# Fitting an antibody to a MerR regulator

How does a binder grip a surface crowded with arginines, each a charged tip on a long, partly nonpolar stalk? That is the problem posed by this site on a MerR family DNA-binding transcriptional regulator from the Terrabacteria group. All structures and binding outcomes here are computed, and none is measured.

Target sequence: MSELSGVGPQTLRLYERRGLLTPARTSGGTRRYSAADLDKLRRITALIGDGINLTGIGAILSLETENAILAARIAQLSETAGDTPPEVTPETVQPSSLV

Starting antibody Fv: VH: EVQLVESGGGLVQPGGSLRLSCAASGFSYIIPKENWVRQAPGKGLEWVGQIQDIANSYTTHYAESVKGRFTISRDDSKNSLYLQMNSLKTEDTAVYYCARFDFDVDGTELYWGQGTTVTVSS VL: DIVMTQTPLSLSVTPGQPASISCKSSQSLDEDDTNLDMNWVLQKPGQSPQRLIYELSKRDSGVPDRFSGSGSGTDFTLKISRVEAEDVGVYYCMQDDYTLTFGQGTKLEIK

Backbone model:
Amino acid sequence: MSELSGVGPQTLRLYERRGLLTPARTSGGTRRYSAADLDKLRRITALIGDGINLTGIGAILSLETENAILAARIAQLSETAGDTPPEVTPETVQPSSLV
Amino acid sequence: EVQLVESGGGLVQPGGSLRLSCAASGFSYIIPKENWVRQAPGKGLEWVGQIQDIANSYTTHYAESVKGRFTISRDDSKNSLYLQMNSLKTEDTAVYYCARFDFDVDGTELYWGQGTTVTVSS
Amino acid sequence: DIVMTQTPLSLSVTPGQPASISCKSSQSLDEDDTNLDMNWVLQKPGQSPQRLIYELSKRDSGVPDRFSGSGSGTDFTLKISRVEAEDVGVYYCMQDDYTLTFGQGTKLEIK
């Protein structure tokens, strides 16, 4: 795992201590990095390459996560709005349950 | 000024439930890990559990002694951390502290609240 | 799970004299043996805990330079170069790898 994405083990531990990565653990306590962790690591590396410090990267990752959640919600609402009944009053489309 | 204030402690019978709250103020940055720590009367500090931020899917971890009985949650819009305690036992009697890491450039700052007392007895 | 073992559990010190508290972990605190997960926490009488040392040897804000942390392998030490009356309380070593684990505490008293 430490050689994945060209990032050394000390750097991975730094990211973890800064809350940027949270790998799962085996029953023996060994870190296991998921595909999502690898994607996040690639994003962190790109942001470092843009000259952003680790505090800023943490804030960006949080905002990006929230934005993705909101975007997915908007897309879901737009799909239900494609079957829109006649307008009656300005009532919001109810959030649909995710399948 | 950074502050953490716990509330919701009290006297409860074994098998009962309580919900603790930790309200934060003066924080301006995303907190990667928020923790509950307890201290039984005359004993040392014991970690209870933690919850991570939205970028880490609010992942939770618990001490073995509380798994399945306690649930940690957070509401970032209210800057609040919660501990739902179910199936309480006398050994859960303690002062409960919230402990929050505030991530910054040079490392992490660790803040503690004043604690709230939970007493589980018949 | 990691176990943190402190010695001594109680320490009585003449003001102005040094003090030393040992902490042993049951295993290395990280995969690279960097020991950056070692912390020291003080709980003064009637107060909430406060962290003194983080990342093995870094002092938290406002912590006097008479406090120092060190260690290697699984053996860690907190030193107070000159104990003052305000230093009374219970000292805990704490690891913060993916969870938190505390030692049992060392009570420091003034002789």

H: and L: mark the binder's heavy and light chains, and target residues have no prefix. Numbering is sequential along each chain. Each candidate is made from and compared with the template, the best design so far.

## The light-chain loops and heavy CDR1

L:D33 has no steady target contact, while L:Y98 rests against R25. True or false: L:D33F/L:Y98Q would cost some binding? False; predicted binding is retained, and the template stays. The phenylalanine meets P9 and Q10, while the glutamine only grazes R25. The substitutions may cancel, or both may matter little.

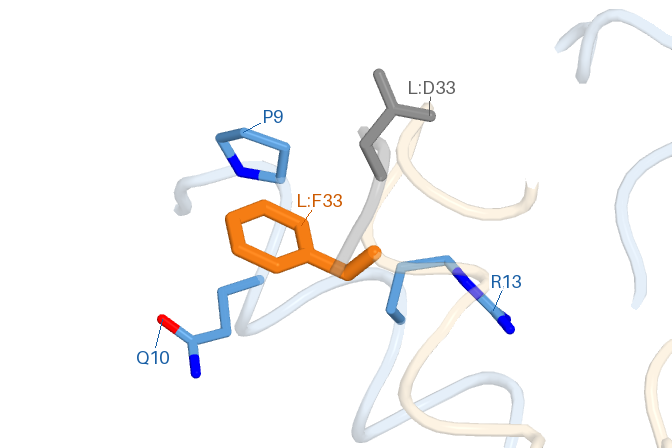
L:D33F near P9, Q10 and R13, with the old side chain overlaid in gray, the new one orange and target residues blue. These views use one predicted model apiece and draw its polar contacts as dashes; the text follows the consensus of the predictions, so the two can differ.

H:K33 just reaches E16. Does H:K33R make the binder stickier? No, it is modelled as about equally sticky and is set aside. Arginine hydrogen-bonds to the backbone of E16 and R17, but losses elsewhere, including the salt bridge from L:D97 to R13, may offset this.

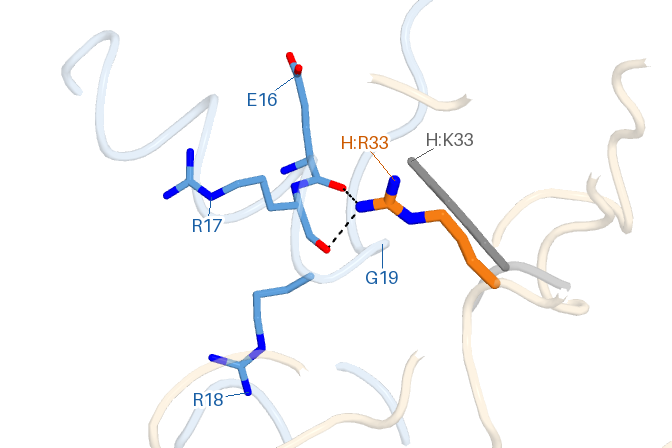
H:K33R beside E16, R17, R18 and G19.

L:D32 lies against Q10, and L:Y98 against R25. Does L:D32Y/L:Y98Q hold the target as well as before? Yes, and predicted binding improves, making this the template. L:Y32 nestles against P9, L12, R13 and R31 and hydrogen-bonds to target Y33, while L:Q98 keeps the R25 contact. A ring tipped with a hydroxyl plausibly suits this mixed patch, though neither substitution is tested alone.

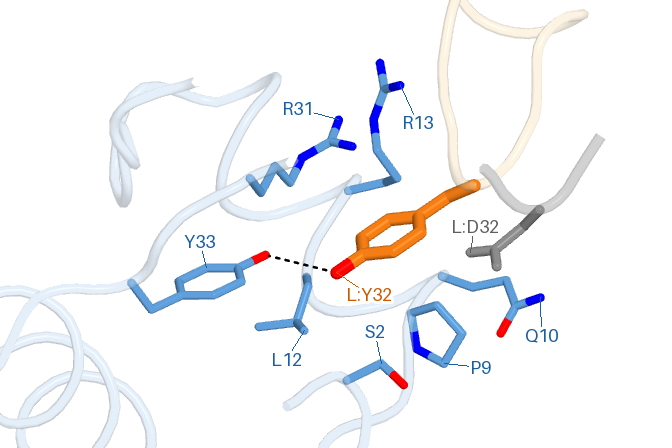
L:D32Y among target residues P9, L12, R13, R31 and Y33.

H:Y29 touches T55, H:Y58 has no steady partner, and L:D33 grazes R13. L:E31 touches T30 and meets R31 through a salt bridge and a hydrogen bond to its backbone. True or false: H:Y29F/H:Y58D/L:E31Y/L:D33A would cost binding? True; the predicted loss is large, and the template stays. The candidate cannot be placed reliably, so its contacts are unknown. Removing the acid facing R31 is one possible cause.

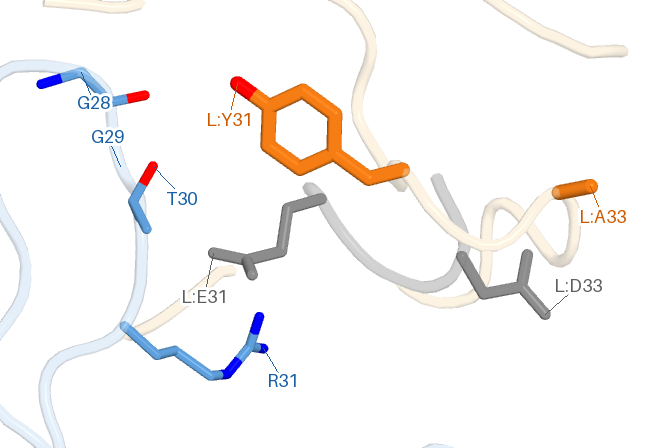
L:E31Y/L:D33A superimposed on the template's pose, near G29, T30 and R31.

## The loops around R13, R17 and R18

H:F103 leans on R17 and R18. Does H:F103Q make the binder stickier? No, computed binding is about the same, so phenylalanine remains. Glutamine still touches R18 and hydrogen-bonds to its backbone, suggesting that a polar contact can stand in for the ring's packing.

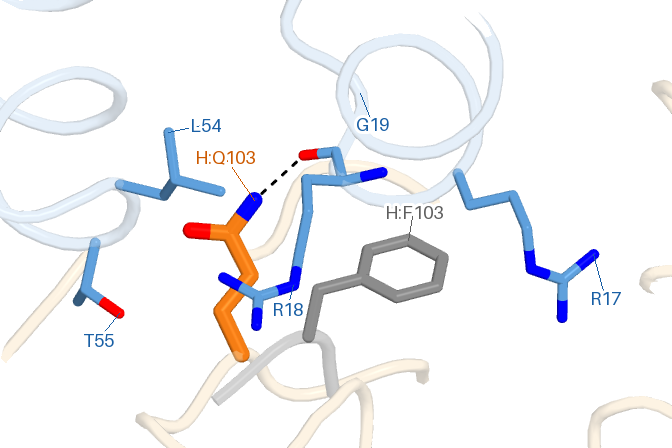
H:F103Q near R17, R18, L54 and T55.

H:K33 grazes E16, H:D53 grazes S62, H:S57 has no steady contact, and H:F103 lies along R17 and R18. Does H:K33R/H:D53N/H:S57L/H:F103Y hold on as well? Yes, it is predicted to hold even better and becomes the template. H:R33 hydrogen-bonds to the backbone of E16 and R17, and H:Y103 adds a bond to the R17 backbone while keeping the ring's packing. H:N53 only brushes G19 and S62, and H:L57 brushes T65. The new bonds may help, but H:K33R alone is neutral, and the gain belongs to the set.

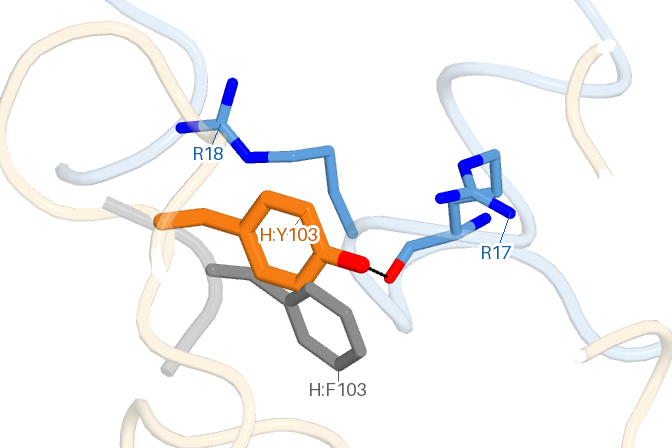
H:F103Y beside R17 and R18.

L:T34 rests on R13. True or false: L:T34P would weaken binding? False; modelled binding is retained, and the template is unchanged. Proline makes no steady contact, but the neighbouring L:D33 backbone now hydrogen-bonds to R13, perhaps compensating.

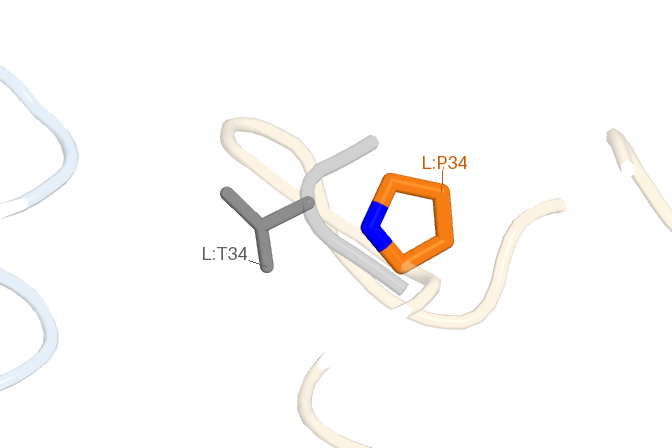
L:T34P with the old binder overlaid on the new pose and no target residue close enough to draw.

H:P32 touches R18, and L:Q98 touches R25. H:Y103 lies along R17 and R18, L:L36 along R13 and R17, and both hydrogen-bond with R17. Does H:P32A/H:Y103S/L:L36Y/L:Q98Y make the binder stickier? No, it is predicted to be less sticky and is dropped. The pose shifts: alanine loses contact, and L:Y36 only skims Q10 and R17, although serine bonds to R18 and L:Y98 meets R25. A poorer fit around R13 and R17 may be responsible.

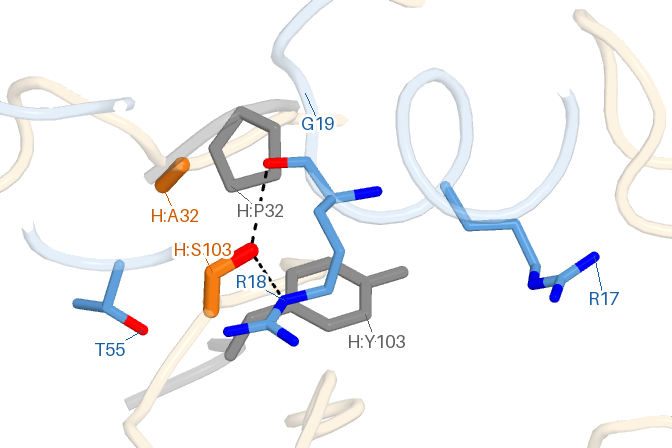
H:Y103S/H:P32A near R17, R18, G19 and T55.

H:R33 lies against R17 and bonds to the backbone of E16 and R17. Does H:R33E hold on as well as the template? No, its computed hold is weaker, so arginine stays. Glutamate finds no steady partner. Since lysine does about as well as arginine without those bonds, the likelier problem is a negative charge near E16.

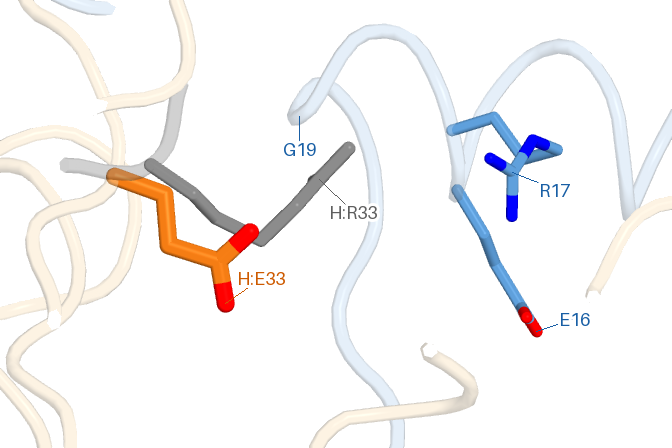
H:R33E beside E16, R17 and G19.

## Heavy CDR2, the CDR3 loops and their neighbours

H:N56 hydrogen-bonds to T22 and the G19 backbone, while L:D96 forms a salt bridge with R17. True or false: H:N56K/L:D96G would cost binding? True; predicted binding falls sharply, and the candidate is discarded. No reliable pose emerges. Lysine may fit badly in asparagine's place, and glycine removes a charge partner for R17, but the effects cannot be separated.

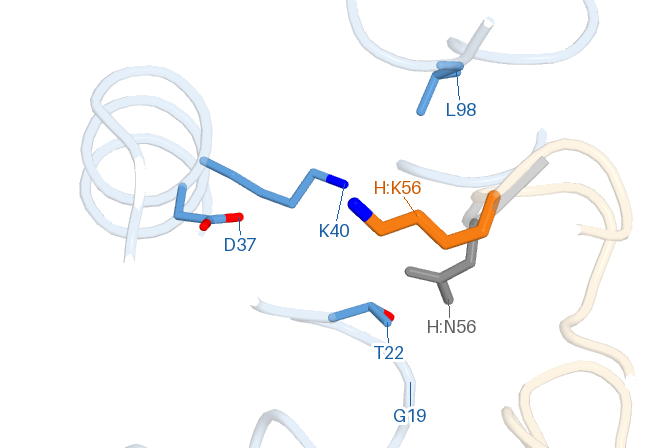
H:N56K near G19, T22 and K40.

H:Y103 contacts R17 and R18 and bonds to the R17 backbone, while L:Q98 touches R25. Does H:Y103F/L:Q98W make the binder stickier? No, it is modelled as less sticky, and the template stays. Phenylalanine covers R17, R18 and G19 without that bond, tryptophan meets R25, and H:R33 loses its bonds to the target. The missing hydroxyl or the bulkier tryptophan could each contribute.

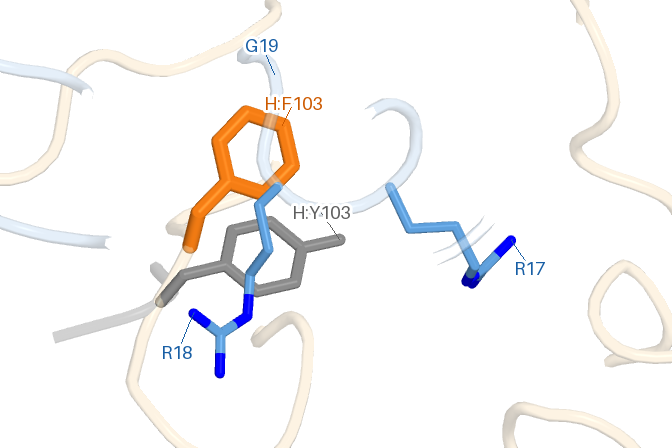
H:Y103F beside R17, R18 and G19.

H:Y103 and L:D96 both engage R17, L:E31 pairs with R31, and L:Y32 sits among P9, L12, R13, R31 and Y33. Does H:Y103N/L:E31R/L:Y32L/L:D96L hold on as well? No, it is expected to hold less well and is dropped. In a shifted pose, L:R31 and L:L96 lack steady contacts, L:L32 meets G29 and bonds through its backbone to R31, and H:N103 bonds to the R18 backbone. Removing acids and adding positive charge probably suits this basic surface poorly.

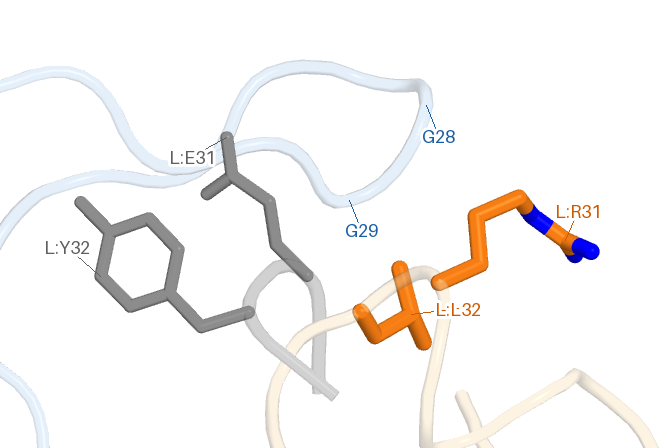
L:Y32L/L:E31R near G28 and G29, with the old binder overlaid on the new pose.

L:D37 forms salt bridges with R13 and R17. True or false: L:D37Q would give up some binding? True, binding is predicted to weaken, so aspartate stays. Glutamine makes only glancing contact with either arginine. This lone substitution suggests that the position needs a short, charged side chain and that polarity is not enough.

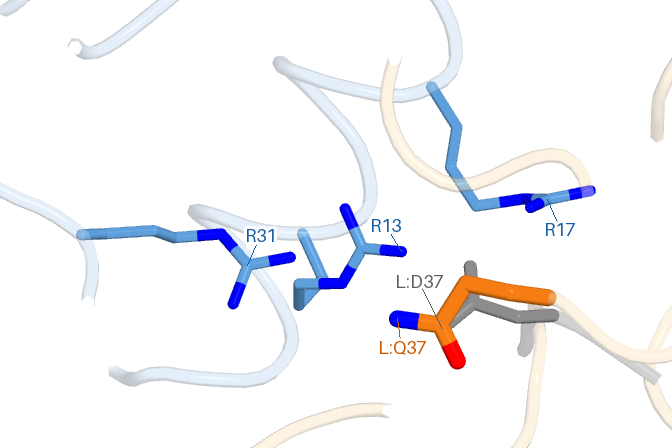
L:D37Q near R13, R17 and R31.

## The helix from T55 to E66

H:Y29 rests on A59, and H:D104 brushes T55. Does H:Y29D/H:D104V make the binder stickier? No, computed binding is weaker, and neither substitution is kept. H:D29 has no steady contact, the H:V104 backbone bonds to R18, and H:R33 lets go of E16 and R17. Lost aromatic packing or a rearranged loop could explain the decline.

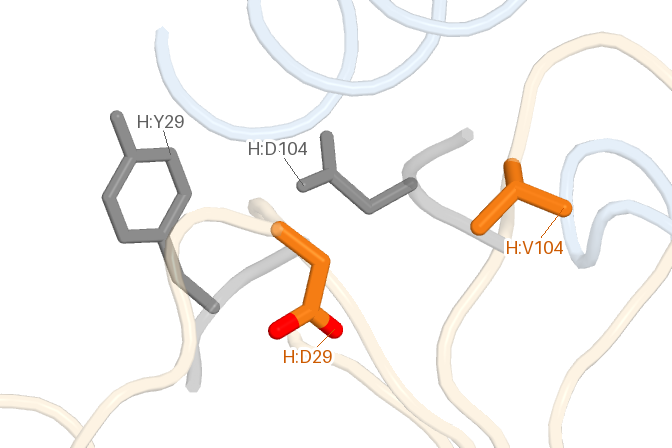
H:Y29D/H:D104V with the old binder overlaid on the new pose and no target residue close enough to draw.

H:A55 touches L61 and S62. Does H:A55V hold on as well as before? Yes, its predicted hold is even better, and it becomes the template. Valine keeps those contacts, reaches L20 and K40, and hydrogen-bonds to K40 through its backbone. Nearby, H:N53 and H:N56 gain bonds to the backbone of G19 and T22, respectively. The extra methyl groups probably fill a nonpolar hollow and settle the loop, outweighing the loss of H:R33's contacts with E16 and R17.

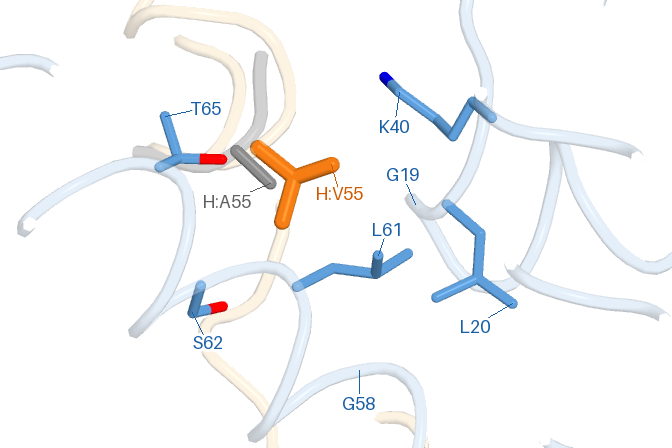
H:A55V among L20, K40, L61 and S62.

H:I30 lies against T55. True or false: H:I30L would cost binding? False; modelled binding is about the same, and isoleucine stays. Leucine touches R18 and G58 instead, and H:R33 regains its bonds to the target backbone. The position seems to accept either nonpolar shape.

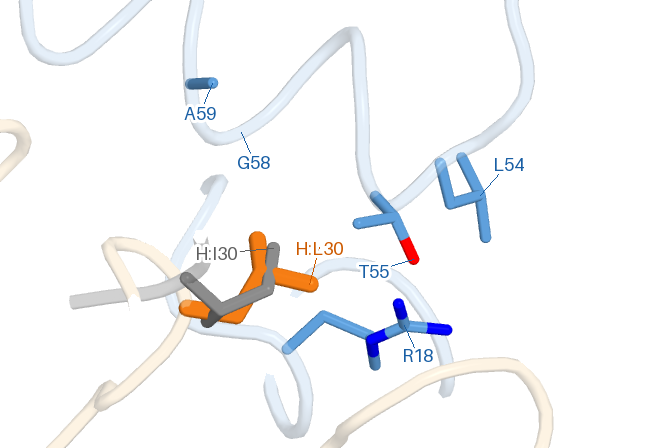
H:I30L near R18, T55 and G58.

## The helix from P9 to R18

H:T108 has no steady target contact. Does H:T108L make the binder stickier? No, it is predicted to be about equally sticky and is not kept. Leucine reaches R17, but that arginine already has several partners, so another may add little.

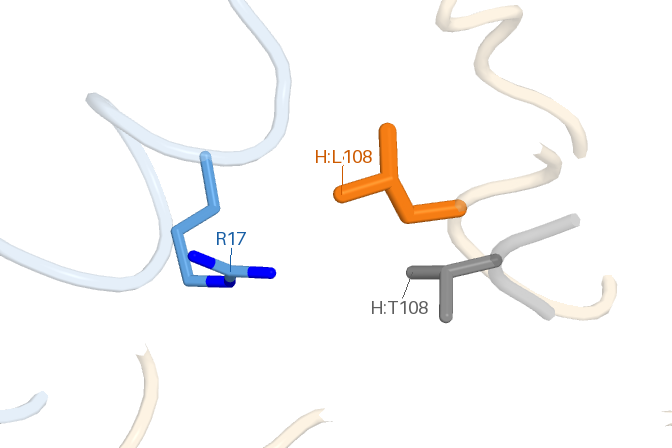
H:T108L beside R17.

H:Y103 now rests on R18, while L:Y32 contacts P9, L12, R13 and R31 and bonds to target Y33. Does H:Y103N/L:Y32N hold on as well? No, its modelled hold is weaker, and the template stays. H:N103 still touches R18 and bonds to its backbone, but L:N32 keeps only P9. Because H:103 tolerates glutamine in an earlier template, losing the light-chain ring is the likelier cause, though it is not isolated.

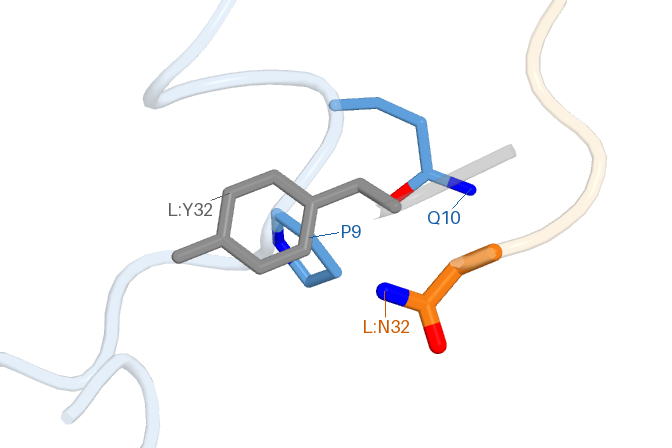
L:Y32N near P9 and Q10, with the old binder overlaid on the new pose.

## The whole interface

The best design carries H:K33R/H:D53N/H:A55V/H:S57L/H:F103Y and L:D32Y/L:Y98Q, and it is predicted to bind far better than the starting antibody.

Final sequence: VH: EVQLVESGGGLVQPGGSLRLSCAASGFSYIIPRENWVRQAPGKGLEWVGQIQNIVNLYTTHYAESVKGRFTISRDDSKNSLYLQMNSLKTEDTAVYYCARFDYDVDGTELYWGQGTTVTVSS VL: DIVMTQTPLSLSVTPGQPASISCKSSQSLDEYDTNLDMNWVLQKPGQSPQRLIYELSKRDSGVPDRFSGSGSGTDFTLKISRVEAEDVGVYYCMQDDQTLTFGQGTKLEIK

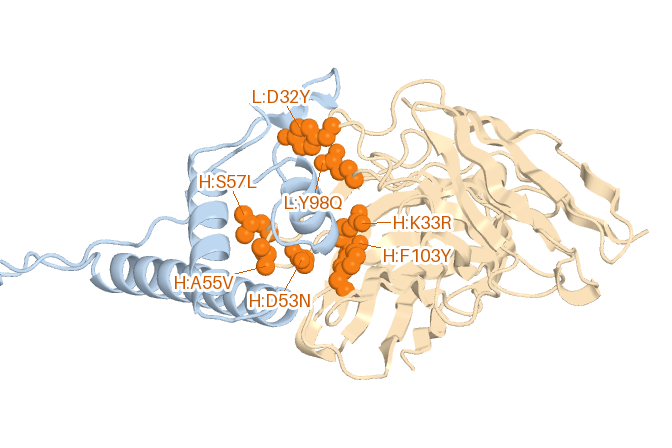
The final complex, with the target pale blue, the binder pale orange and side chains that differ from the start as orange spheres.

The predictions favor acids facing the target's arginines: L:D30, L:E31, L:D37, L:E55, L:D96 and L:D97 together engage R13, R17, R25 and R31, with the cleanest evidence at L:D37. Among them, tyrosine at L:32 appears to suit the patch around P9, L12 and Y33, although it is only ever changed alongside other residues.

On the heavy chain, they favor valine over alanine at H:55, against L20 and L61, with asparagines at H:53 and H:56 bonding to G19 and T22. H:103 stays against R18, where either a ring or glutamine can serve. They disfavor removing the paired light-chain acids or placing an acid at H:33, and candidates that shrink L:Y32 also fare worse. Extra nonpolar contact, as at L:33 or H:108, is no guarantee of better predicted binding.